Student: The target is a C2 domain-containing protein from Paramecium. Where does the nanobody sit on it?

Target: MKCEVKTVKLKILGLTDLSKIIRNSSYEIKVYFGGARQSTKILNYYVASEQIEINQDLELNSIHGKQLQFWLFDKLKNKFIGAGSYELSDNQVEGFQLLDLKIDTVITCVLMFELIVEVKDIYQPVILEDDNVILKKDDSEEKRKEQERLEQEEKLRKQQEEERRLLQKQNKVSIVTLTDRYVEDQSYY

Starting nanobody: QVQLVESGGGLVQPGGSLRLSCVASGFSIGSPSVSILGWFRQAPGKEREGLSLILNGPDGTTSYSDSVKGRFTISRDNAKNTVYLQMNSLKPEDTAVYYCVARLRVGDDFYTYWGQGTQVTVSS

In silico complex, binder last:
């Protein structure tokens, strides 16, 4: 069974227009996309400033999600501060988006974020309540990369053995720079 | 009446540079009522996206989207009532209509004003 899964990759940049935001408190943004939900880390706001800088990455997956909902809470006072919705469209872009967070019609601040939306056909997804999708880990890329690494190590070992064999024939010692040249292409989170 | 007018767009080769200007009238860009000054763009078939902002306050903090960070620089000249976008190392992906934006507090409300845009085309 094929399901179209939307993945929203968010970078929550910050909050601005903070004149209605109380200092000496801690805040949290909850994000909803269909049945999926994520939260920022706790955001402390003690010194008055033009923005609360956040720069946190979130990822949400949904089959039926059509909009992102953002809810801002004062965690110290356990109080709702504002919410806003952002409707996804077929012409999404990677640059900044600005979203007013409101209580009723009153703007309490502005959320700045960037998003990337990816759509992927998933065969046999794990679907939880309310369209929350758990993607099975696909480790075939990791296994392929590991196999490629092992093949490169084998190739290097064979090259060193051939060089060593040639040096024994010529009664020379050569410096094998391949063992000193270790290039690690690792994703670092 | 509030008005923003962009200029400085045009055709440029990849790797080239352009400087966009946005002249404001009907308000002072240095006014405390201005909360945000910035630049957005819209490529054909895409939504409008933010590139760079000046947050109006004591610090005048600037922000850049990851796609333009290090290549684009926002600045302003309050005496000329003008906001600038210096664009370096331009790529074909930067082809778009570029818009100036200002966000003003009027009473208890915020209003966002847009210019009419200037076309930037990056192609060989």
């Amino acid at each position: 069974m094929k399901c179209e899964v939307k993945t929203v990759k968010l970078k929550i940049l910050g909050l601005t227009d903070l004149s209605k935001i109380i200092r000496n408190s801690s805040y949290e943004i909850k994000v909803y996309f269909g049945g999926a939900r994520q939260s920022t880390k706790i955001l402390n706001y003690y010194v008055a400033s033009e923005q609360i800088e956040i720069n946190q990455d979130l990822e949400l997956n949904s089959i039926h999600g059509k909009q992102l909902q953002f809810w801002l809470f004062d965690k110290l006072k356990n109080k709702f501060i504002g919410a806003g919705s952002y409707e996804l469209s077929d012409n999404q872009v990677e640059g900044f988006q600005l979203l007013d967070l409101k209580i009723d019609t009153v703007i309490t601040c502005v959320l700045m974020f960037e998003l990337i939306v990816e759509v992927k056909d998933i065969y046999q997804p794990v679907i939880l309540e309310d369209d929350n999708v758990i993607l099975k880990k696909d480790d075939s890329e990791e296994k392929r990369k590991e196999q490629e690494r092992l093949e490169q190590e084998e190739k290097l070992r064979k090259q060193q053995e051939e060089e060593r064999r040639l040096l024994q024939k010529q009664n020379k010692v050569s410096i094998v720079t391949l063992t000193d040249r270790y290039v690690e292409d690792q994703s670092y989170y | 009446q509030v008005q923003l007018v962009e200029s400085g767009g045009g055709l440029v080769q990849p790797g080239g540079s352009l400087r966009l200007s946005c002249v404001a009238s009907g308000f002072s860009i240095g006014s405390p009522s201005v909360s945000i000054l910035g630049w957005f763009r819209q490529a054909p078939g895409k939504e409008r996206e933010g590139l760079s902002l000046i947050l109006n306050g004591p610090d005048g903090t600037t922000s850049y989207s990851d796609s333009v960070k290090g290549r684009f620089t926002i600045s302003r000249d309050n005496a000329k009532n003008t906001v600038y976008l210096q664009m370096n190392s331009l790529k074909p992906e930067d082809t778009a209509v570029y818009y100036c934006v200002a966000r003003l507090r009027v009473g208890d409300d915020f209003y966002t004003y847009w210019g009419q845009g200037t076309q930037v085309t990056v192609s060989s």

Tutor: It covers strands bearing the target's Phe96, Leu98 and Asp100, and a loop bearing Asp17, Ser19 and Lys20. Every structure and binding effect here is computed, not measured.

Student: The first candidate changes proline 58 to arginine and phenylalanine 110 to arginine. In CDR2, the proline touches target Glu50; in CDR3, the phenylalanine lies against target Asp17 and Ile107.

Tutor: Predicted affinity is higher, making this the running best. Arg58 finds no lasting partner, while Arg110 keeps the Ile107 contact, forms a salt bridge with Asp17 and hydrogen-bonds to target Ser19. Charge pairing may help, but neither change is isolated.

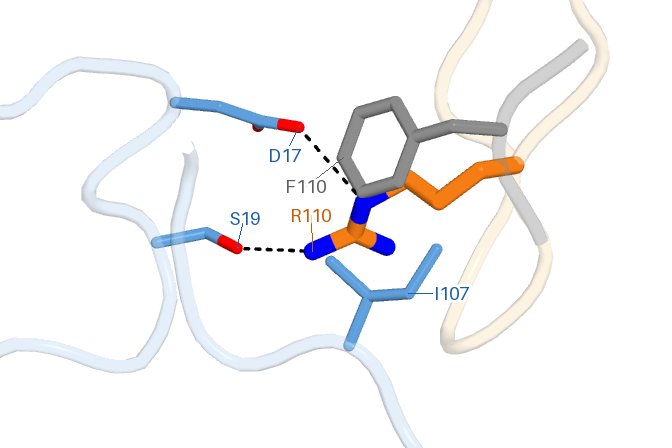
Phenylalanine 110 (gray) to arginine (orange), with target Asp17, Ser19 and Ile107 in blue. Throughout, dashed lines are the polar contacts of just the one model drawn; only those that persist from model to model count as bonds in the text.

Student: What about leucine 55 to tyrosine with glycine 60 to arginine, in CDR2? The leucine rests on target Thr16, Gln51 and Met112; the glycine grazes Glu50.

Tutor: The pair is expected to reduce affinity and is dropped. Tyr55 keeps the same partners, Arg60 has none, and the framework loses contact with target Val93 while gaining others. The cause is unclear.

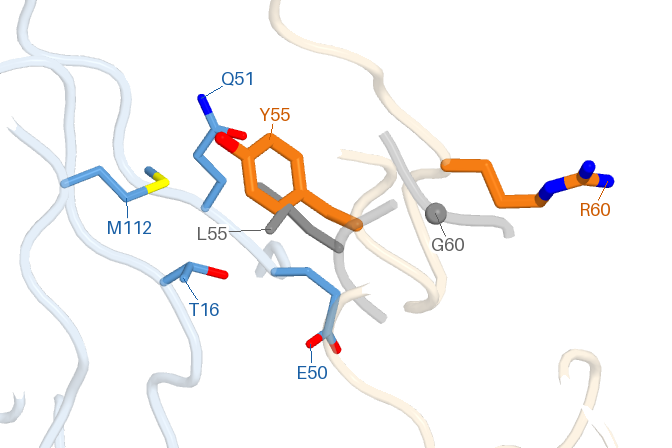
Leucine 55 to tyrosine and glycine 60 to arginine, with target Thr16, Glu50, Gln51 and Met112.

Student: And arginine 105 to lysine? This CDR3 arginine pairs with target Asp17 and touches Ser19.

Tutor: It is predicted to be tolerated, without gain, so the running best stands. Lysine only brushes Asp17, but keeping the positive charge may suffice.

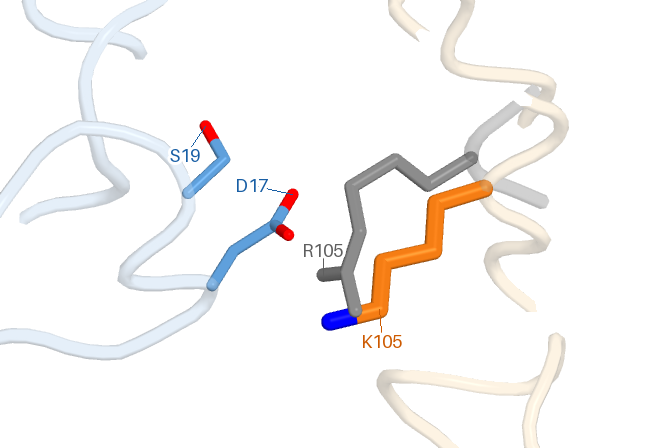
Arginine 105 to lysine, with target Asp17 and Ser19.

Student: What of asparagine 56 to serine, where CDR2 leans on target Glu50?

Tutor: Predicted affinity is about level, so asparagine stays. Serine hardly reaches Glu50, suggesting that contact matters little.

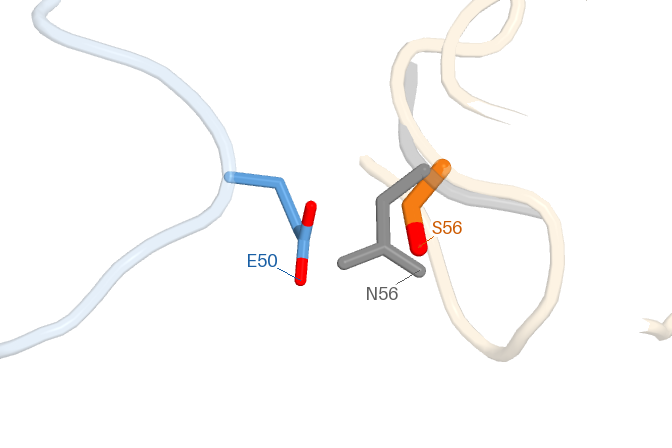
Asparagine 56 to serine, with target Glu50.

Student: How does arginine 103 to glutamate fare? This CDR3 arginine forms salt bridges with target Asp17 and Asp100.

Tutor: It is predicted to be severely damaging and is discarded. No reliable binding arrangement emerges, probably because the two aspartates repel another acid.

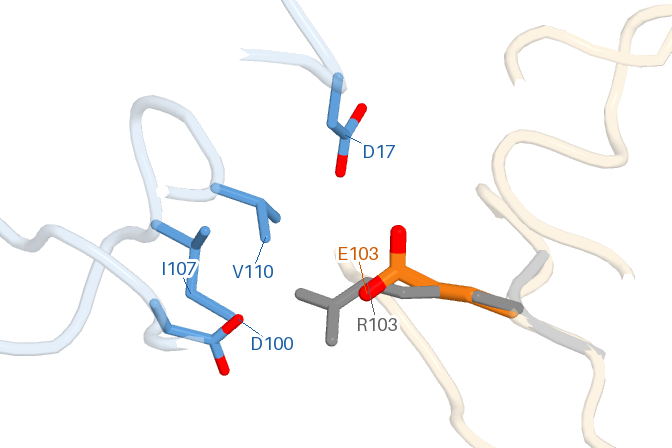
Arginine 103 to glutamate, overlaid on the earlier pose, with target Asp17 and Asp100.

Student: Suppose we combine aspartate 59 to glycine with arginine 110 to phenylalanine? The CDR2 aspartate skims target Glu50; the arginine engages Asp17, Ser19 and Ile107.

Tutor: The candidate is comparable by the score, and neither change is kept. Gly59 has no stable contact, Phe110 rests on Asp17, and binder Ser35 regains an original hydrogen bond to that aspartate. Arginine thus seems dispensable at 110, at least alongside Gly59.

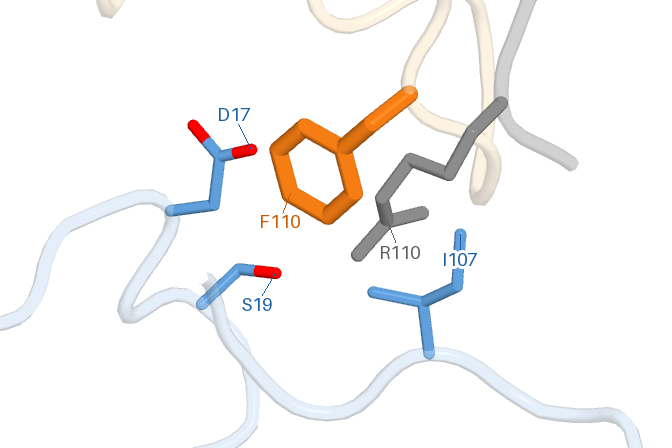
Arginine 110 to phenylalanine, with target Asp17, Ser19 and Ile107.

Student: And isoleucine 36 to leucine, where CDR1 just reaches target Leu98?

Tutor: Expected affinity hardly moves, so isoleucine remains. Leucine makes no persistent contact, but there is apparently little to lose.

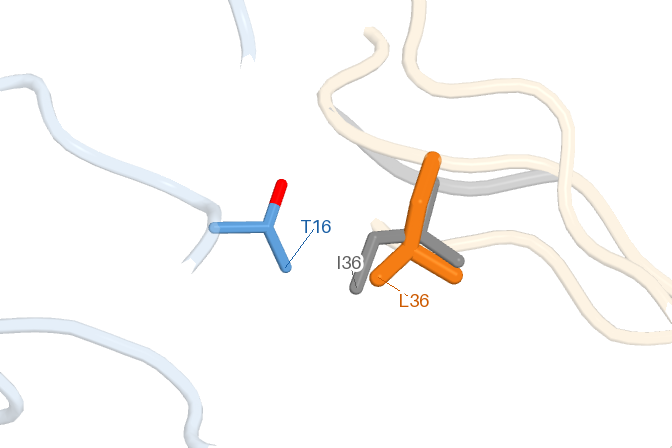
Isoleucine 36 to leucine, overlaid on the new pose, with target Thr16.

Student: What about serine 33 to glycine, a CDR1 position without a regular target partner?

Tutor: It is predicted to be neutral and is not adopted. Glycine also stays clear of the target, which probably explains this.

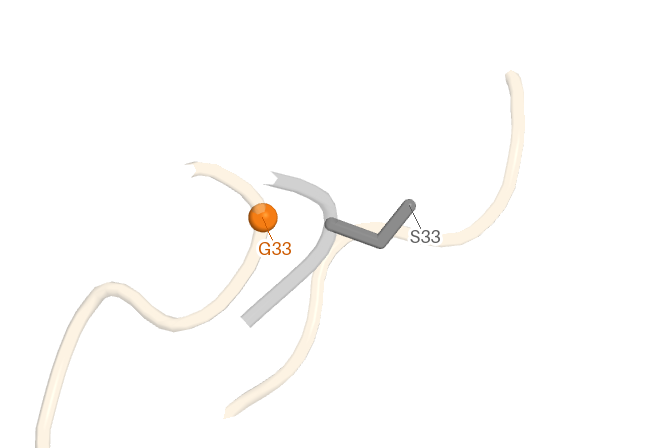
Serine 33 to glycine, with no target residue near enough to draw.

Student: Take arginine 110 to glycine with threonine 112 to leucine, in CDR3. The arginine contacts target Asp17, Ser19 and Ile107; the threonine holds nothing.

Tutor: Predicted affinity is lower, and both are set aside. Gly110 merely grazes Ile107, and Leu112 adds no contact. Losing a large side chain at 110 may be the cost, though the leucine could contribute.

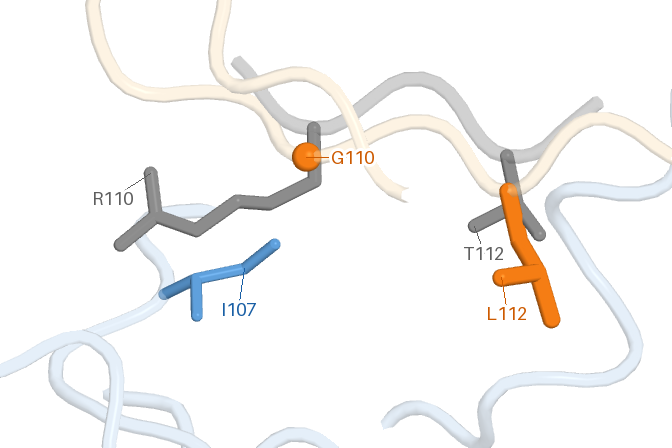
Arginine 110 to glycine and threonine 112 to leucine, overlaid on the new pose, with target Ile107.

Student: How about leucine 53 to histidine? This CDR2 leucine sits against target Phe96 and Leu98.

Tutor: That is expected to reduce affinity sharply, so leucine stays. The nanobody cannot be placed with confidence; a polar ring probably suits this hydrophobic patch poorly.

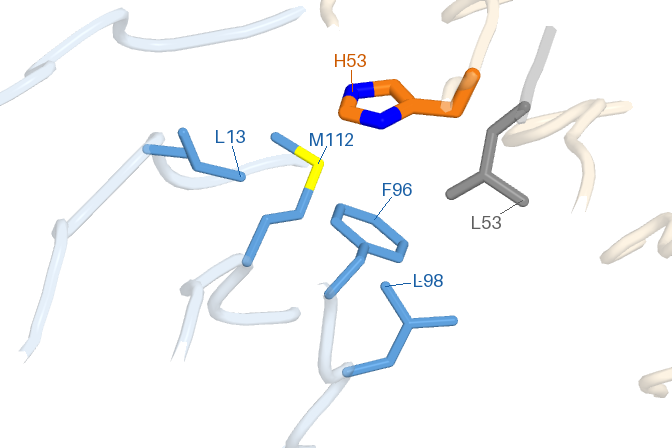
Leucine 53 to histidine, with target Phe96, Leu98 and Met112.

Student: And serine 35 to asparagine, where CDR1 lightly touches target Asp17?

Tutor: It is predicted to be tolerated, but does not displace the running best. Asparagine lies more fully against Asp17, apparently to little benefit.

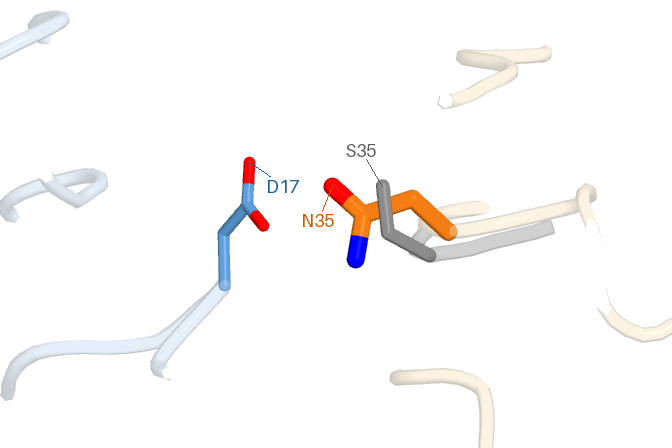
Serine 35 to asparagine, with target Asp17.

Student: What happens with glycine 60 to tyrosine, at the fringe of target Glu50?

Tutor: Predicted affinity is much the same, and glycine remains. The ring finds no steady partner, so it presumably lies outside the interface.

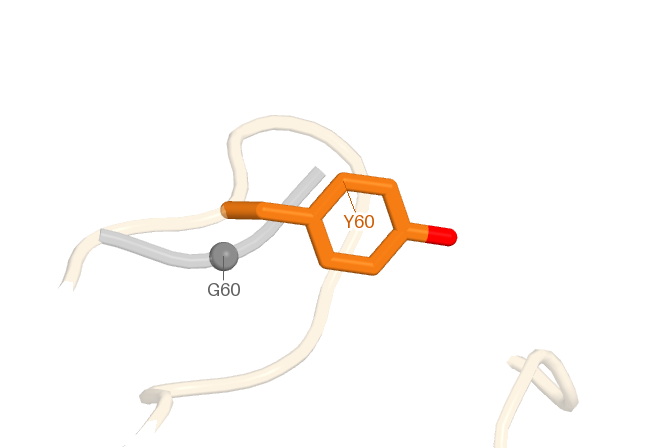
Glycine 60 to tyrosine, overlaid on the new pose, with no target residue near enough to draw.

Student: Consider serine 35 to glycine with arginine 105 to glutamate. The serine brushes target Asp17, while the arginine pairs with it and touches Ser19.

Tutor: This candidate is far inferior by the score and is dropped. No dependable complex is modelled. Repulsion between Glu105 and Asp17 is plausible, although the glycine's share cannot be separated.

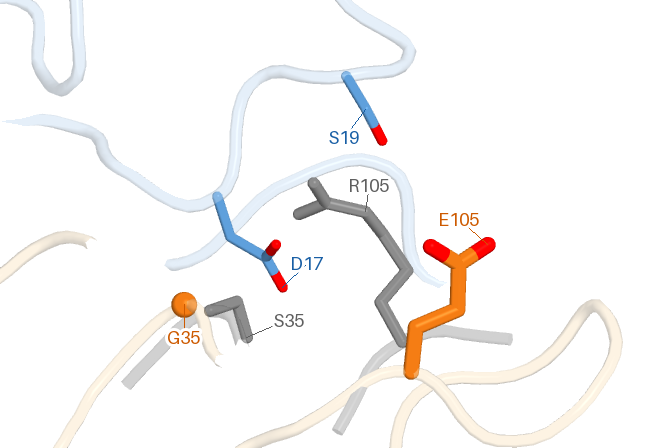
Serine 35 to glycine and arginine 105 to glutamate, with target Asp17 and Ser19.

Student: What of leucine 53 to glutamine plus leucine 55 to glutamine? The former covers target Phe96 and Leu98, the latter Thr16, Gln51 and Met112.

Tutor: Predicted affinity is much lower, so both leucines stay. There is no convincing placement, probably because polar amides replace hydrophobic packing.

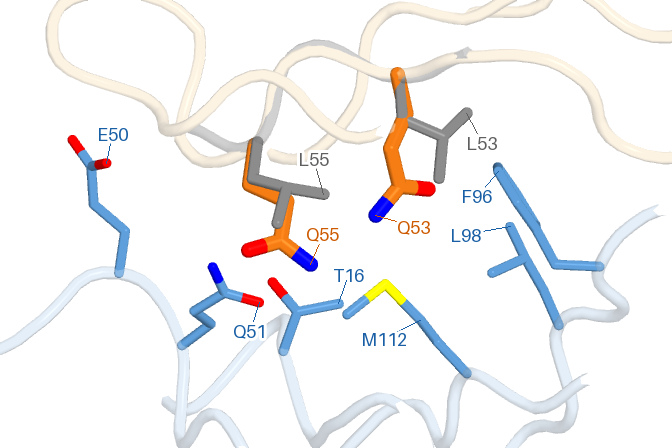
Leucines 53 and 55 to glutamine, overlaid on the earlier pose, with target Thr16, Gln51, Phe96, Leu98 and Met112.

Student: And asparagine 56 to glycine, at the contact with target Glu50?

Tutor: It is predicted to be advantageous and joins the running best. Glycine scarcely meets Glu50, just like serine, so contacts do not explain the gain. Perhaps the loop benefits from backbone freedom.

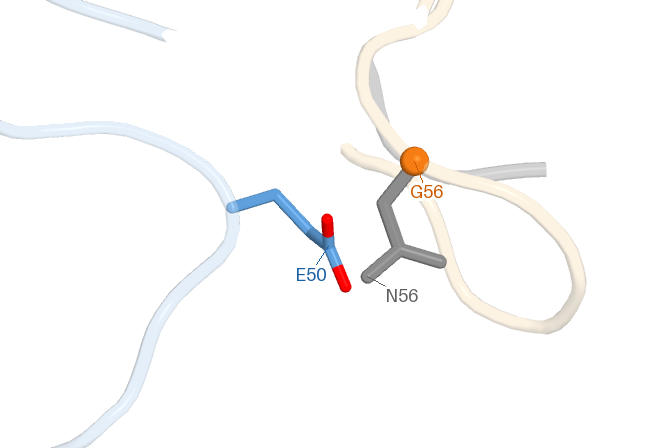
Asparagine 56 to glycine, overlaid on the new pose, with target Glu50.

Student: How does serine 35 to tyrosine do? The serine now rests against target Asp17.

Tutor: It is inferior by the score, so serine is retained. Tyrosine hydrogen-bonds to Asp17, but the nanobody shifts, and its framework loses contact with target Val93 and a backbone pairing with Asn91. The ring may be too bulky here.

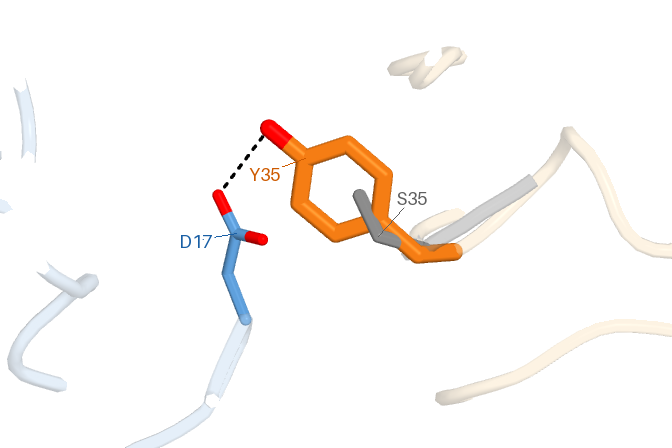
Serine 35 to tyrosine, with target Asp17.

Student: What about arginine 103 to tyrosine, where the arginine bridges target Asp17 and Asp100?

Tutor: This is expected to enhance affinity and is kept. Tyr103 lies against target Leu98 and Val110, binder Arg110 takes over the Asp100 salt bridge, and binder Arg105 hydrogen-bonds to the backbone of target Ile107. The ring seems to add hydrophobic packing while those arginines satisfy the acids. The Val93 and Asn91 contacts disappear here too, so they appear dispensable.

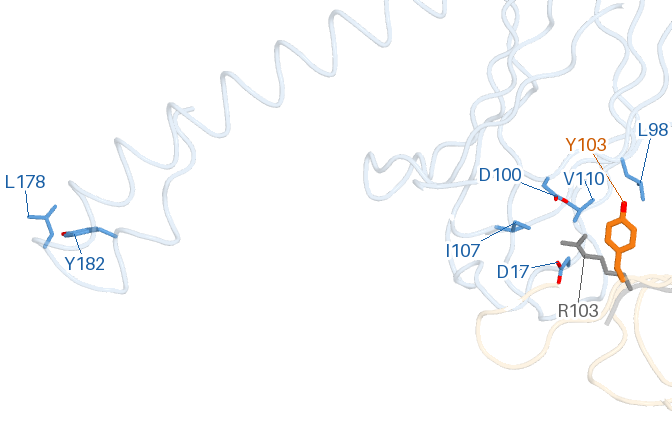
Arginine 103 to tyrosine, with target Asp17, Leu98, Asp100, Ile107 and Val110.

Student: Which design is best overall?

Tutor: The one combining asparagine 56 to glycine, proline 58 to arginine, arginine 103 to tyrosine and phenylalanine 110 to arginine. Its predicted affinity is far higher than the start's, with moderate confidence in the modelled interface.

Its sequence: QVQLVESGGGLVQPGGSLRLSCVASGFSIGSPSVSILGWFRQAPGKEREGLSLILGGRDGTTSYSDSVKGRFTISRDNAKNTVYLQMNSLKPEDTAVYYCVAYLRVGDDRYTYWGQGTQVTVSS

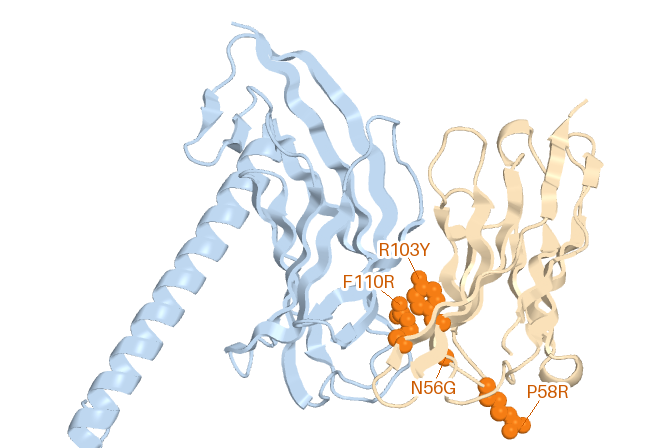
The whole final complex, with the target pale blue, the binder pale orange and side chains differing from the start as orange spheres.

Student: What does this target want from a binder?

Tutor: The predictions favor hydrophobic cover for its strands: binder Phe40, Leu53, Leu55 and Tyr103 across target Phe96, Leu98, Val110 and Met112. The framework adds backbone pairing between Gly50 and target Phe96.

They also favor complementary charges: positive side chains at binder 105 and 110 near target Asp17 and Asp100, with binder Asp66 and Asp108 facing target Lys11 and Lys20. Glycine is preferred at binder 56, and a modest side chain at 35.

They disfavor glutamate at binder 103, a polar residue at 53 and tyrosine at 35. On the less certain evidence of paired changes, they also discourage an acid at 105, replacing leucine at 55 and removing the side chain at 110.